The target is a DUF5082 domain-containing protein from Priestia. Its binding site is a mostly helical surface that brings together residues from near both ends of the chain.

Target sequence: MNEMFVAHLYTQVKQAHEDIQQLTTSKNTLTEVKGELERAKEKVKESELTSATWSGSLAVGFEDIRTAMLDEYDDLLTRQLTDALTTIDAKITALQSDIQGMERAIKMQEDEAKDKV

The binder is a 116-residue nanobody (VHH), starting from this sequence: QLQLVESGGGLVQAGGSLRLSCTASGSMLFAGWFRQGPGKEREFVAYITRTGRTTIYADSVKGRFTISRDNAKNTLYLQMNSLKSEDTAVYYCAADSLDDDPPPVWGKGTRVTVSS

A model of the two together, with the target as the first chain:
């Protein structure tokens, strides 16, 4: 029955590698989204008002909206996306550690089998 | 080198339960339970990865035994329910060190006797 145990370990190693690949794809996608949001934030920061074209109360309203938009971009970029990327990296590291352990367990079983021949 | 000490074995009636513990002197990479019955070779019982994400059981114990670990205590557990006379064996933990060199090590074992 130890052959069945080793077979299960090989299957689980394969699954863990596939999970790492999926997490890496997700990380790449979120990194691209983060870049897009950073560019959008810069466009909001570059918005201009001229006193020649706007009244004082319109200019104050526009600045309030712009400030609120920048605060939303900062929350999304600083907190939500960074936390998600950090979580993905932690999951990948944990999977790599589990793969190492399963590979060492396979070697243990192979060494035990040689001692019995 | 990692040192492992099993405990919790004893005499129990068929249908009863026992919980085995294996305390390690340091952090364990993988951890598993094996057993050796009278006149038999040592056989696999249960395995758990460092994170606990993956568990593997021998068919003979699946649904009755549960492996778990507490990494903060460097301790491995085996909850054994619905015990049968066929479960009578010396139970060994095996683990590999997360931080140390050499190959996986074995504990000295704890005896479980299931009476009918």
């Amino acid at each position: 029955m130890n052959e069945m145990f080793v077979a299960h370990l090989y299957t689980q190693v394969k699954q863990a590698h596939e999970d790492i690949q999926q997490l890496t794809t997700s990380k790449n996608t979120l990194t691209e989204v983060k870049g897009e949001l950073e560019r959008a934030k810069e466009k909001v920061k570059e918005s201009e008002l001229t006193s020649a074209t706007w009244s004082g109360s319109l200019a104050v309203g526009f600045e309030d909206i712009r400030t609120a938009m920048l605060d939303e971009y900062d929350d999304l970029l600083t907190r939500q996306l960074t936390d998600a990327l950090t979580t993905i990296d932690a999951k990948i590291t944990a999977l790599q550690s589990d793969i190492q352990g399963m590979e060492r367990a396979i070697k243990m079983q192979e060494d035990e089998a040689k001692d019995k021949v | 080198q990692l040192q492992l000490v099993e405990s919790g074995g004893g005499l129990v009636q068929a249908g009863g339960s026992l919980r085995l513990s294996c305390t390690a002197s340091g952090s364990m990479l993988f951890a598993g339970w094996f057993r050796q019955g009278p006149g038999k070779e040592r056989e696999f019982v249960a395995y758990i990865t460092r994170t606990g994400r993956t568990t593997i059981y021998a068919d003979s114990v699946k649904g009755r035994f549960t492996i778990s670990r507490d990494n903060a205590k460097n301790t491995l557990y085996l909850q054994m329910n619905s015990l049968k006379s066929e479960d009578t064996a010396v139970y060994y933990c095996a683990a590999d060190s997360l931080d140390d060199d050499p190959p996986p090590v074995w504990g000295k074992g704890t005896r479980v006797t299931v009476s009918s």

All structures and outcomes here are predicted by computation, and none has been checked in the laboratory. Residues are numbered sequentially along each chain, not by an antibody scheme. Each mutant is made from, and compared with, the best design so far, called the baseline.

## Mutant 1: D96L

Binder D96 forms a salt bridge with target R104. What would you expect if D96L were applied?

Expect much weaker binding. The model cannot place this mutant reliably on the target. Leucine has no charge to pair with arginine, so losing the salt bridge is a plausible cause. The starting design remains the baseline.

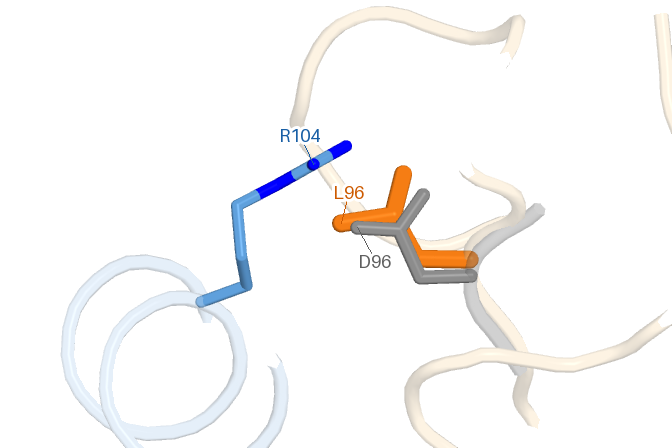
D96L is laid onto the earlier pose beside target R104, with the old side chain gray, the new one orange and the target blue. Each close-up shows one of several predicted models, with close polar atoms joined by dashes; the text goes by what most predictions agree on, which may be fewer bonds.

## Mutant 2: D101Q

Binder D101 only grazes target R104. What verdict would you give D101Q?

Unfavourable: predicted binding drops sharply, and no dependable bound arrangement emerges. So faint a contact does not explain the loss, though the aspartate may help shape its own loop.

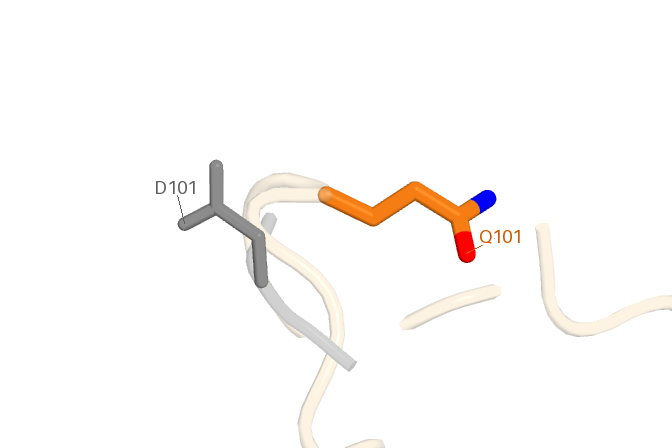
D101Q is laid onto the earlier pose, with no target residue near enough to draw.

## Mutant 3: T51S

Binder T51 rests against target A94 and D98, hydrogen bonding to D98 through both backbone and side chain. Is T51S enhancing, neutral or detrimental?

Enhancing, by prediction, so T51S joins the baseline. Serine keeps the hydrogen bonds to D98 and gives up the packing. This suggests that the hydroxyl is the useful part, while threonine's methyl group may crowd the site.

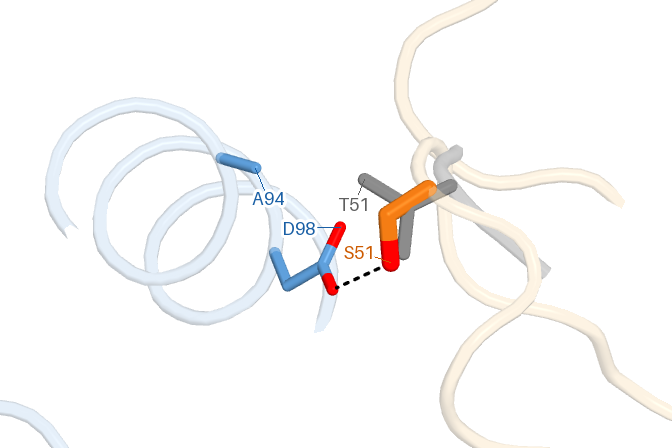
T51S is shown with target A94 and D98.

## Mutant 4: D96E

Binder D96 pairs its charge with target R104. Would you estimate that D96E improves, impairs or maintains binding?

It likely impairs binding severely. Glutamate still forms the salt bridge and also lies against R104, so the contacts do not account for the drop. Perhaps the longer side chain fits only with strain.

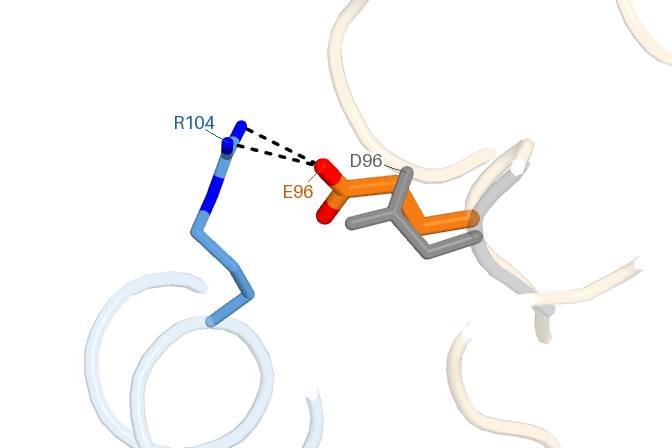
D96E is shown beside target R104.

## Mutant 5: D96M

What would you expect from D96M, which puts methionine in place of the binder aspartate that bridges to target R104?

Expect far weaker binding. The model finds no convincing way to dock the mutant. Methionine is both longer than aspartate and uncharged, and the earlier changes here suggest that either difference could be costly.

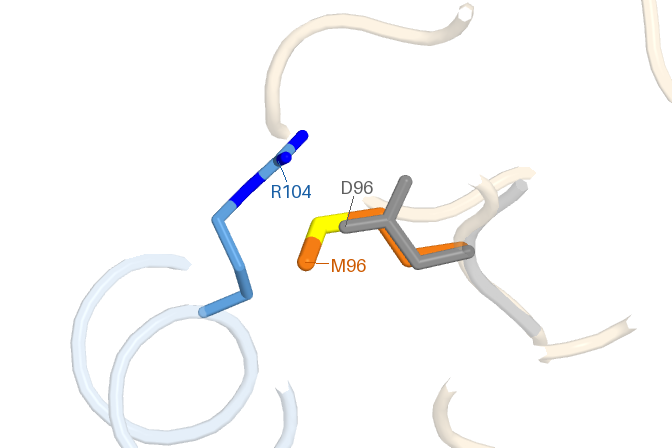
D96M is overlaid on the earlier pose next to target R104.

## Mutant 6: I56L

Binder I56 nestles against target F5, H8 and L9. What is your verdict on I56L?

Neutral: predicted binding is about flat, and the baseline keeps I56. Leucine touches the same residues, while binder D96 picks up packing against target R104. The patch appears to accept either shape of this nonpolar side chain.

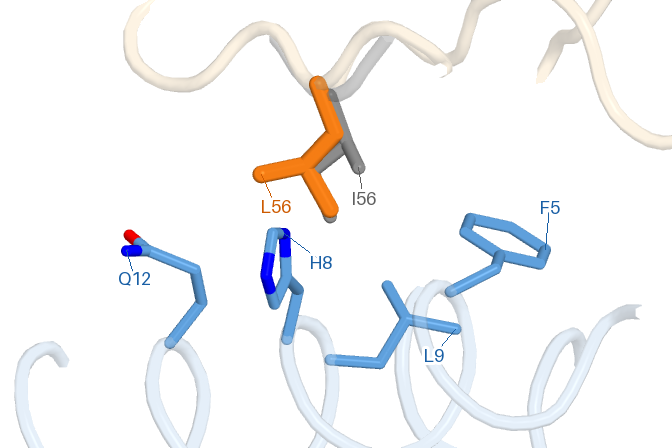
I56L is shown with target F5, H8, L9 and Q12.

## Mutant 7: Y47N

Binder Y47 lies among target F5, L9, M102 and A105 and hydrogen bonds to the backbone of M102. How would you classify the effect of Y47N on affinity?

Strongly detrimental in the model, which cannot settle on a bound position. Small, polar asparagine probably fails to cover the hydrophobic surface that the ring spans.

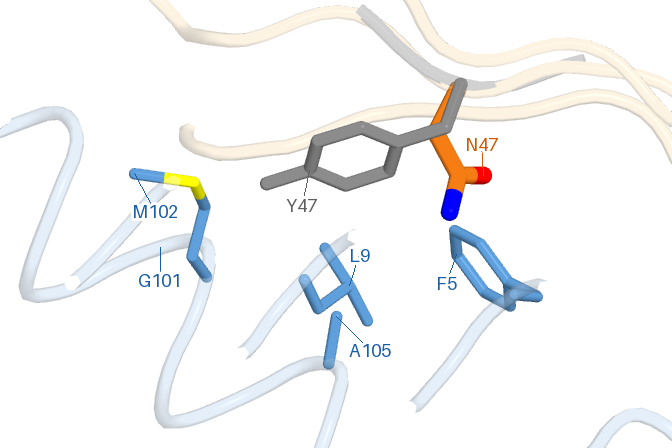
Y47N is laid onto the earlier pose among target F5, L9, G101, M102 and A105.

## Mutant 8: Y47D

Y47D replaces the same binder ring, with its contacts to target F5, L9, M102 and A105, by aspartate. Does it improve, impair or maintain binding?

It likely impairs binding greatly. No trustworthy complex is predicted. Besides removing the ring, the change would put a charge among nonpolar groups, where little could repay the cost of shedding its water.

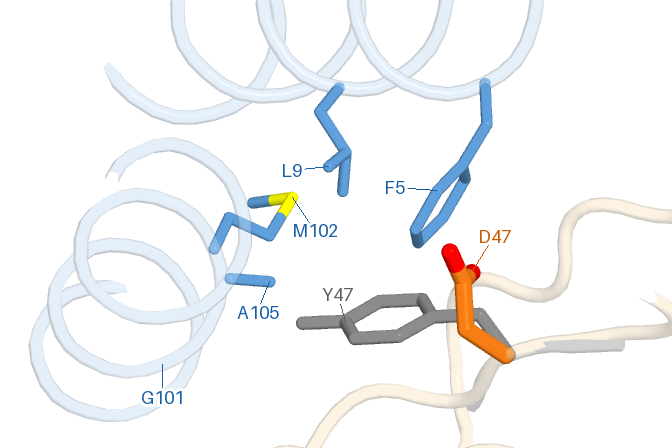
Y47D is overlaid on the earlier pose with target F5, L9, G101, M102 and A105.

## Mutant 9: I56N

Binder I56 covers target F5, H8 and L9. What would you expect of I56N?

Much weaker binding, probably. The mutant's placement on the target is uncertain. Asparagine resembles the tolerated leucine in outline but ends in a polar amide, which points to a need for hydrophobic character here.

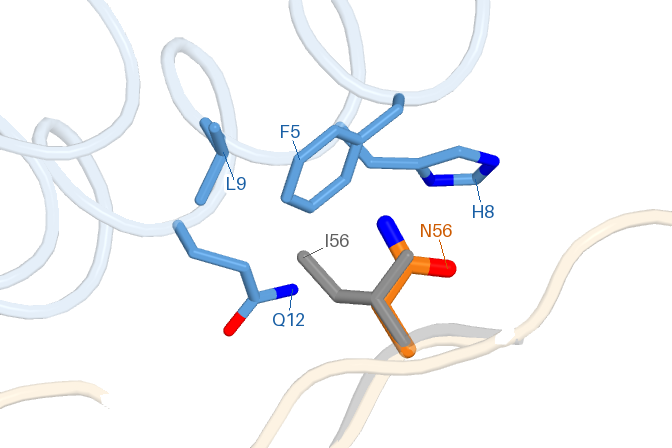
I56N is laid onto the earlier pose by target F5, H8, L9 and Q12.

## Mutant 10: T54I

Binder T54 touches target Q12 and hydrogen bonds to it. What verdict would you give T54I?

Favourable: predicted binding goes up, and T54I joins T51S in the baseline. Isoleucine loses the hydrogen bond but stays against Q12 and reaches target M102. Elsewhere, binder R53 loses its packing with target L95. The added hydrophobic contact plausibly outweighs a hydrogen bond that water could also supply.

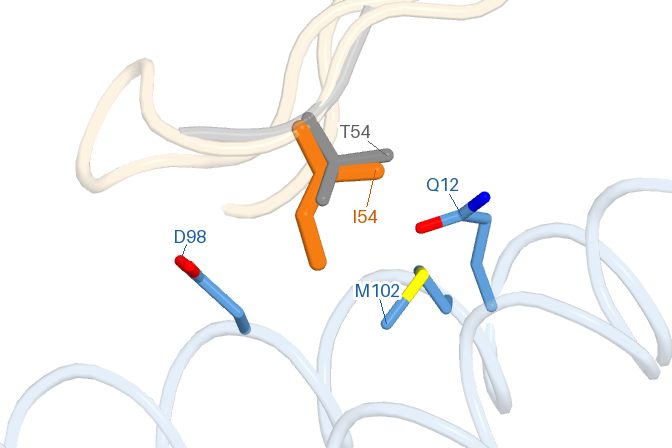
T54I is shown with target Q12, D98 and M102.

## Mutant 11: S97A

The binder's S97 makes a backbone hydrogen bond to target R104. Is S97A enhancing, neutral or detrimental?

Neutral, as modelled, so serine stays. Alanine only brushes R104, and the hydrogen bond is no longer seen. Neither that bond nor the serine hydroxyl seems to contribute much.

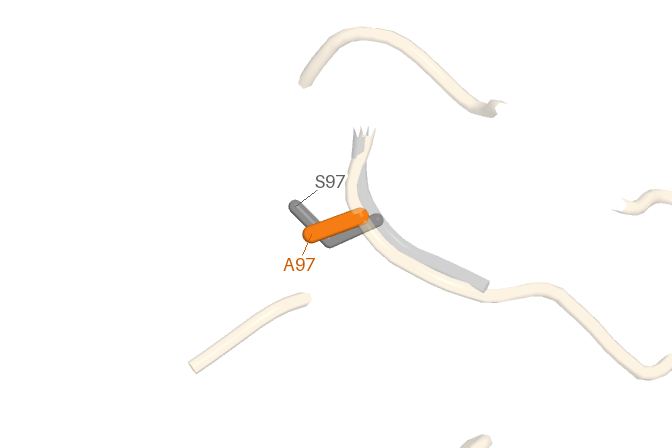
S97A is shown with no target residue close enough to draw.

## Mutant 12: Y47S

In this baseline, binder Y47 contacts target F5, L9 and M102 and bonds to the M102 backbone. Will Y47S improve, impair or maintain binding?

It likely impairs binding by a wide margin. The binder shifts, and serine hydrogen bonds to target Q12. Binder F30 moves onto target F5, L9 and M102, while binder L29 leaves target Q100, G101 and R104. One reading is that F30 fills the vacated patch at the expense of the wider fit.

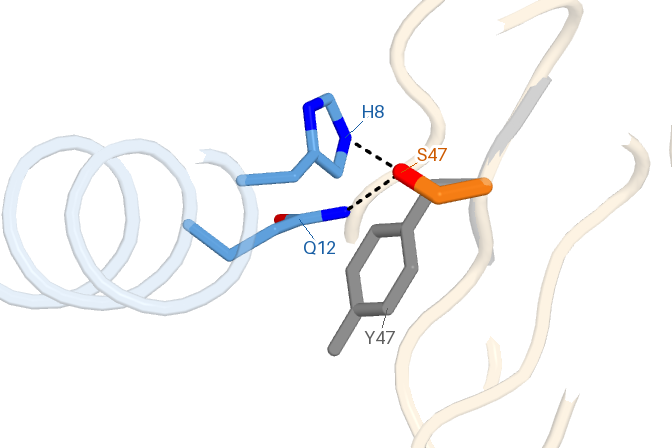
Y47S is shown with target H8 and Q12, with the old binder laid onto the new pose.

## Mutant 13: R50Y

Binder R50 hydrogen bonds through its backbone to target D98. What would you expect if R50Y were applied?

Expect weaker binding. Tyrosine keeps the backbone bond, so the direct contacts leave the decline unexplained. Arginine's positive charge may suit the neighbourhood of the acidic D98.

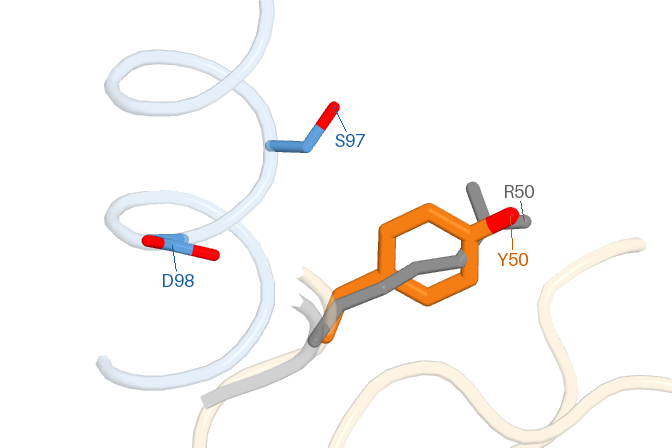
R50Y is shown with target S97 and D98.

## Mutant 14: D96L

With T51S+T54I in place, binder D96 both leans on target R104 and forms a salt bridge with it. What verdict would you give D96L in this setting?

Unfavourable: predicted binding goes down, though less steeply than when the starting design takes the same change. Leucine stays against R104 without the salt bridge, suggesting that packing alone cannot replace the charge pair.

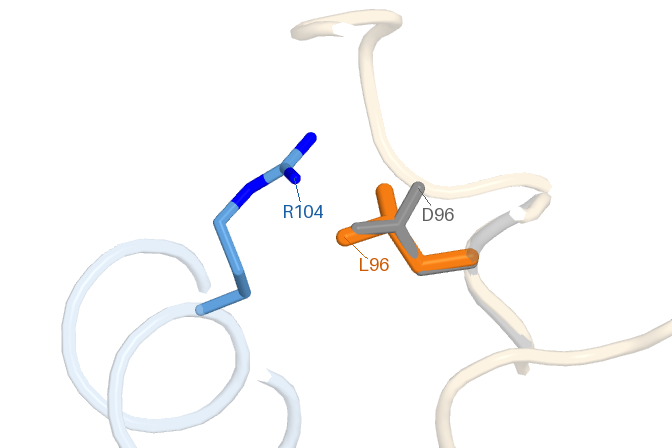
D96L is shown next to target R104.

## Mutant 15: I56E

Binder I56 sits against target F5, H8 and L9. How would you classify I56E?

Highly detrimental to predicted affinity, with no reliable binding geometry to inspect. A carboxylate is probably a poor partner for F5 and L9, in keeping with the result for asparagine.

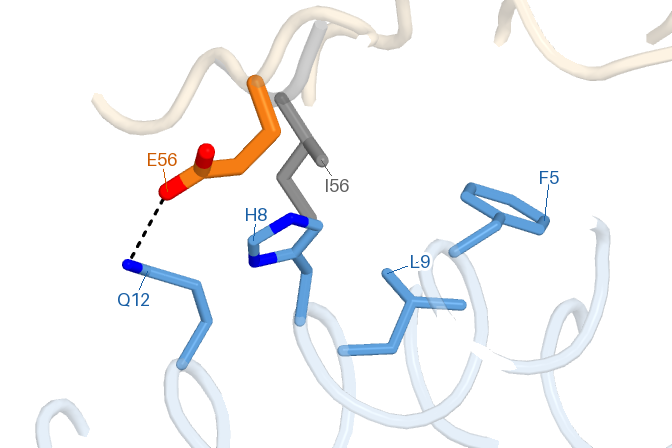
I56E is shown with target F5, H8, L9 and Q12.

## Mutant 16: T49R

Binder T49 hydrogen bonds to target D98 and fits against D98 and M102. Would you estimate that T49R improves, impairs or maintains binding?

It likely impairs binding heavily, and the model no longer docks the binder with confidence. Arginine could in principle pair with D98, but it is probably too bulky for the space that threonine occupies.

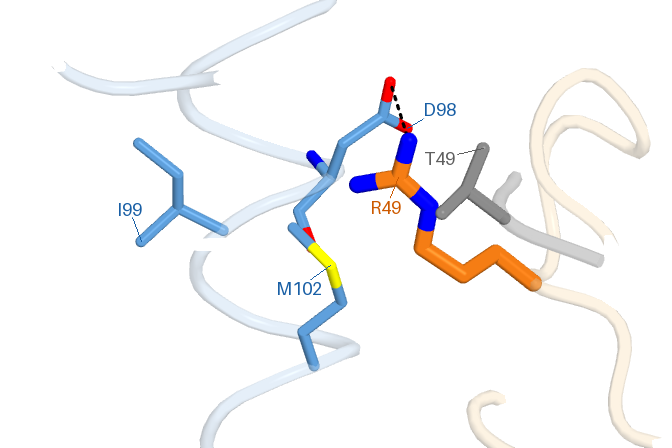
T49R is shown with target D98, I99 and M102.

## Mutant 17: Y47F

The ring of binder Y47 meets target F5, L9 and M102, and its hydroxyl bonds to the M102 backbone. What would you expect from Y47F?

Expect stronger binding; Y47F enters the baseline. Phenylalanine gives up the hydrogen bond, keeps the ring contacts and adds target A105, while binder L29 loses touch with target R104. The ring seems to be what matters, and it may settle better into this nonpolar patch without a hydroxyl.

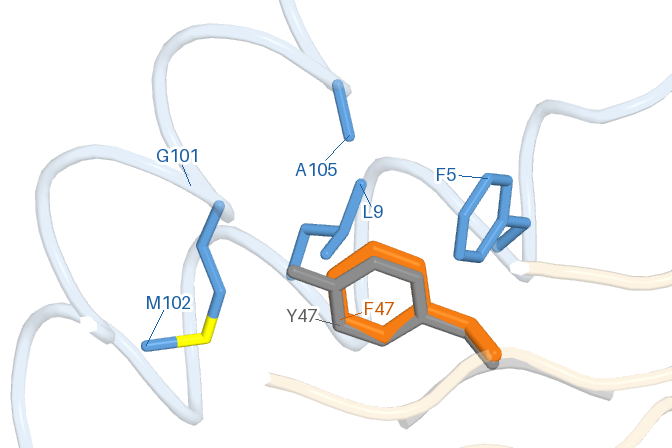
Y47F is shown among target F5, L9, G101, M102 and A105.

## Mutant 18: R53L

Binder R53 lies near target K91, which is also positively charged. What is your verdict on R53L?

Neutral: computed binding hardly moves, and R53 is retained. Leucine removes the like-charge pairing and contacts target K91 and L95, while binder E43 comes to touch target M1. These apparent gains bring no clear benefit, perhaps because water already screens the two flexible, charged side chains.

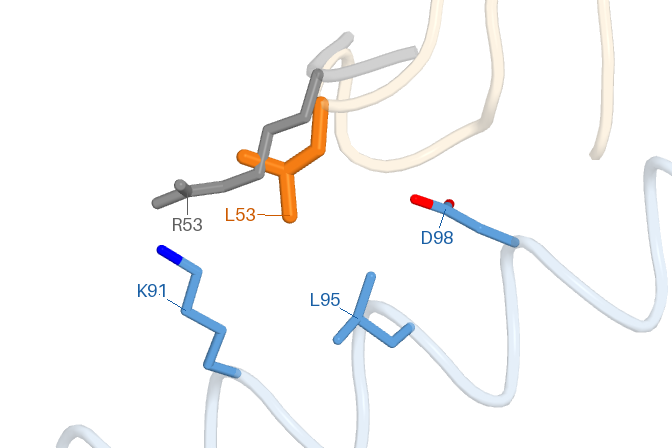
R53L is shown with target K91, L95 and D98.

## Mutant 19: F47I

Binder F47 presses against target F5, L9, M102 and A105. Is F47I enhancing, neutral or detrimental?

It is predicted to be severely detrimental, so F47 stays. The mutant has no well-defined place on the target. Isoleucine is hydrophobic too, but probably lacks the reach and flat face of an aromatic ring.

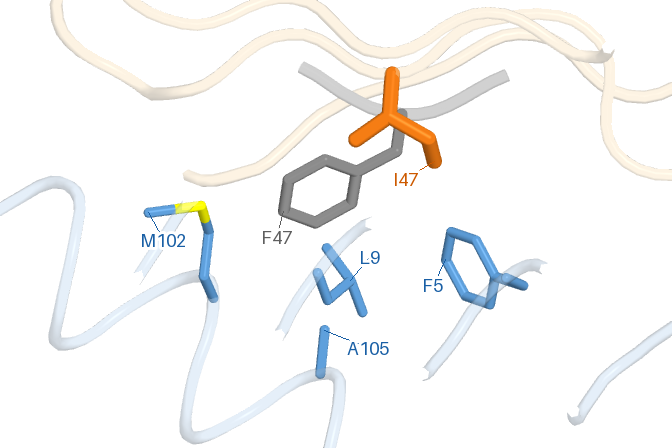
F47I is shown with target F5, L9, M102 and A105.

## The resulting design

The best design overall carries Y47F+T51S+T54I. It is predicted to bind far better than the start, although confidence in its modelled interface is moderate.

Final sequence: QLQLVESGGGLVQAGGSLRLSCTASGSMLFAGWFRQGPGKEREFVAFITRSGRITIYADSVKGRFTISRDNAKNTLYLQMNSLKSEDTAVYYCAADSLDDDPPPVWGKGTRVTVSS

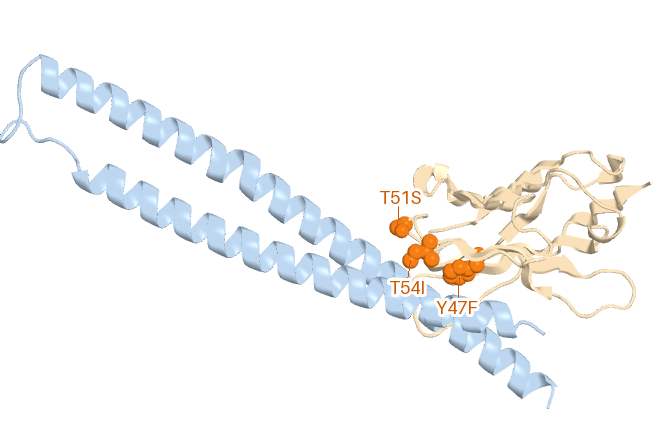
The whole final complex is shown with the target pale blue, the binder pale orange and the side chains changed by Y47F+T51S+T54I as orange spheres.

## What does this target want from a binder?

The predictions favour nonpolar cover for the patch formed by target F5, L9, M102 and A105. Binder position 47 does best with an aromatic ring, phenylalanine ahead of tyrosine. Alongside it, position 56 accepts isoleucine or leucine, and position 54 prefers isoleucine to threonine. At both 47 and 54, trading a hydrogen bond for hydrophobic contact improves predicted binding.

Around target D98, the favoured arrangement uses small hydroxyl side chains, binder T49 and S51, with arginine preferred to tyrosine between them. Target R104 is best matched by aspartate at binder position 96, where both charge and length appear to count. Binder D101 is also worth keeping despite its minimal contact. Binder positions 53 and 97 each tolerate the one change tried. Binder L29, F30, F34, E41, F44 and P104 complete the modelled interface, but no mutant probes them.

The predictions argue against small or non-aromatic residues at binder position 47, polar or charged ones at 56, a bulky arginine at 49, and longer or uncharged replacements for D96.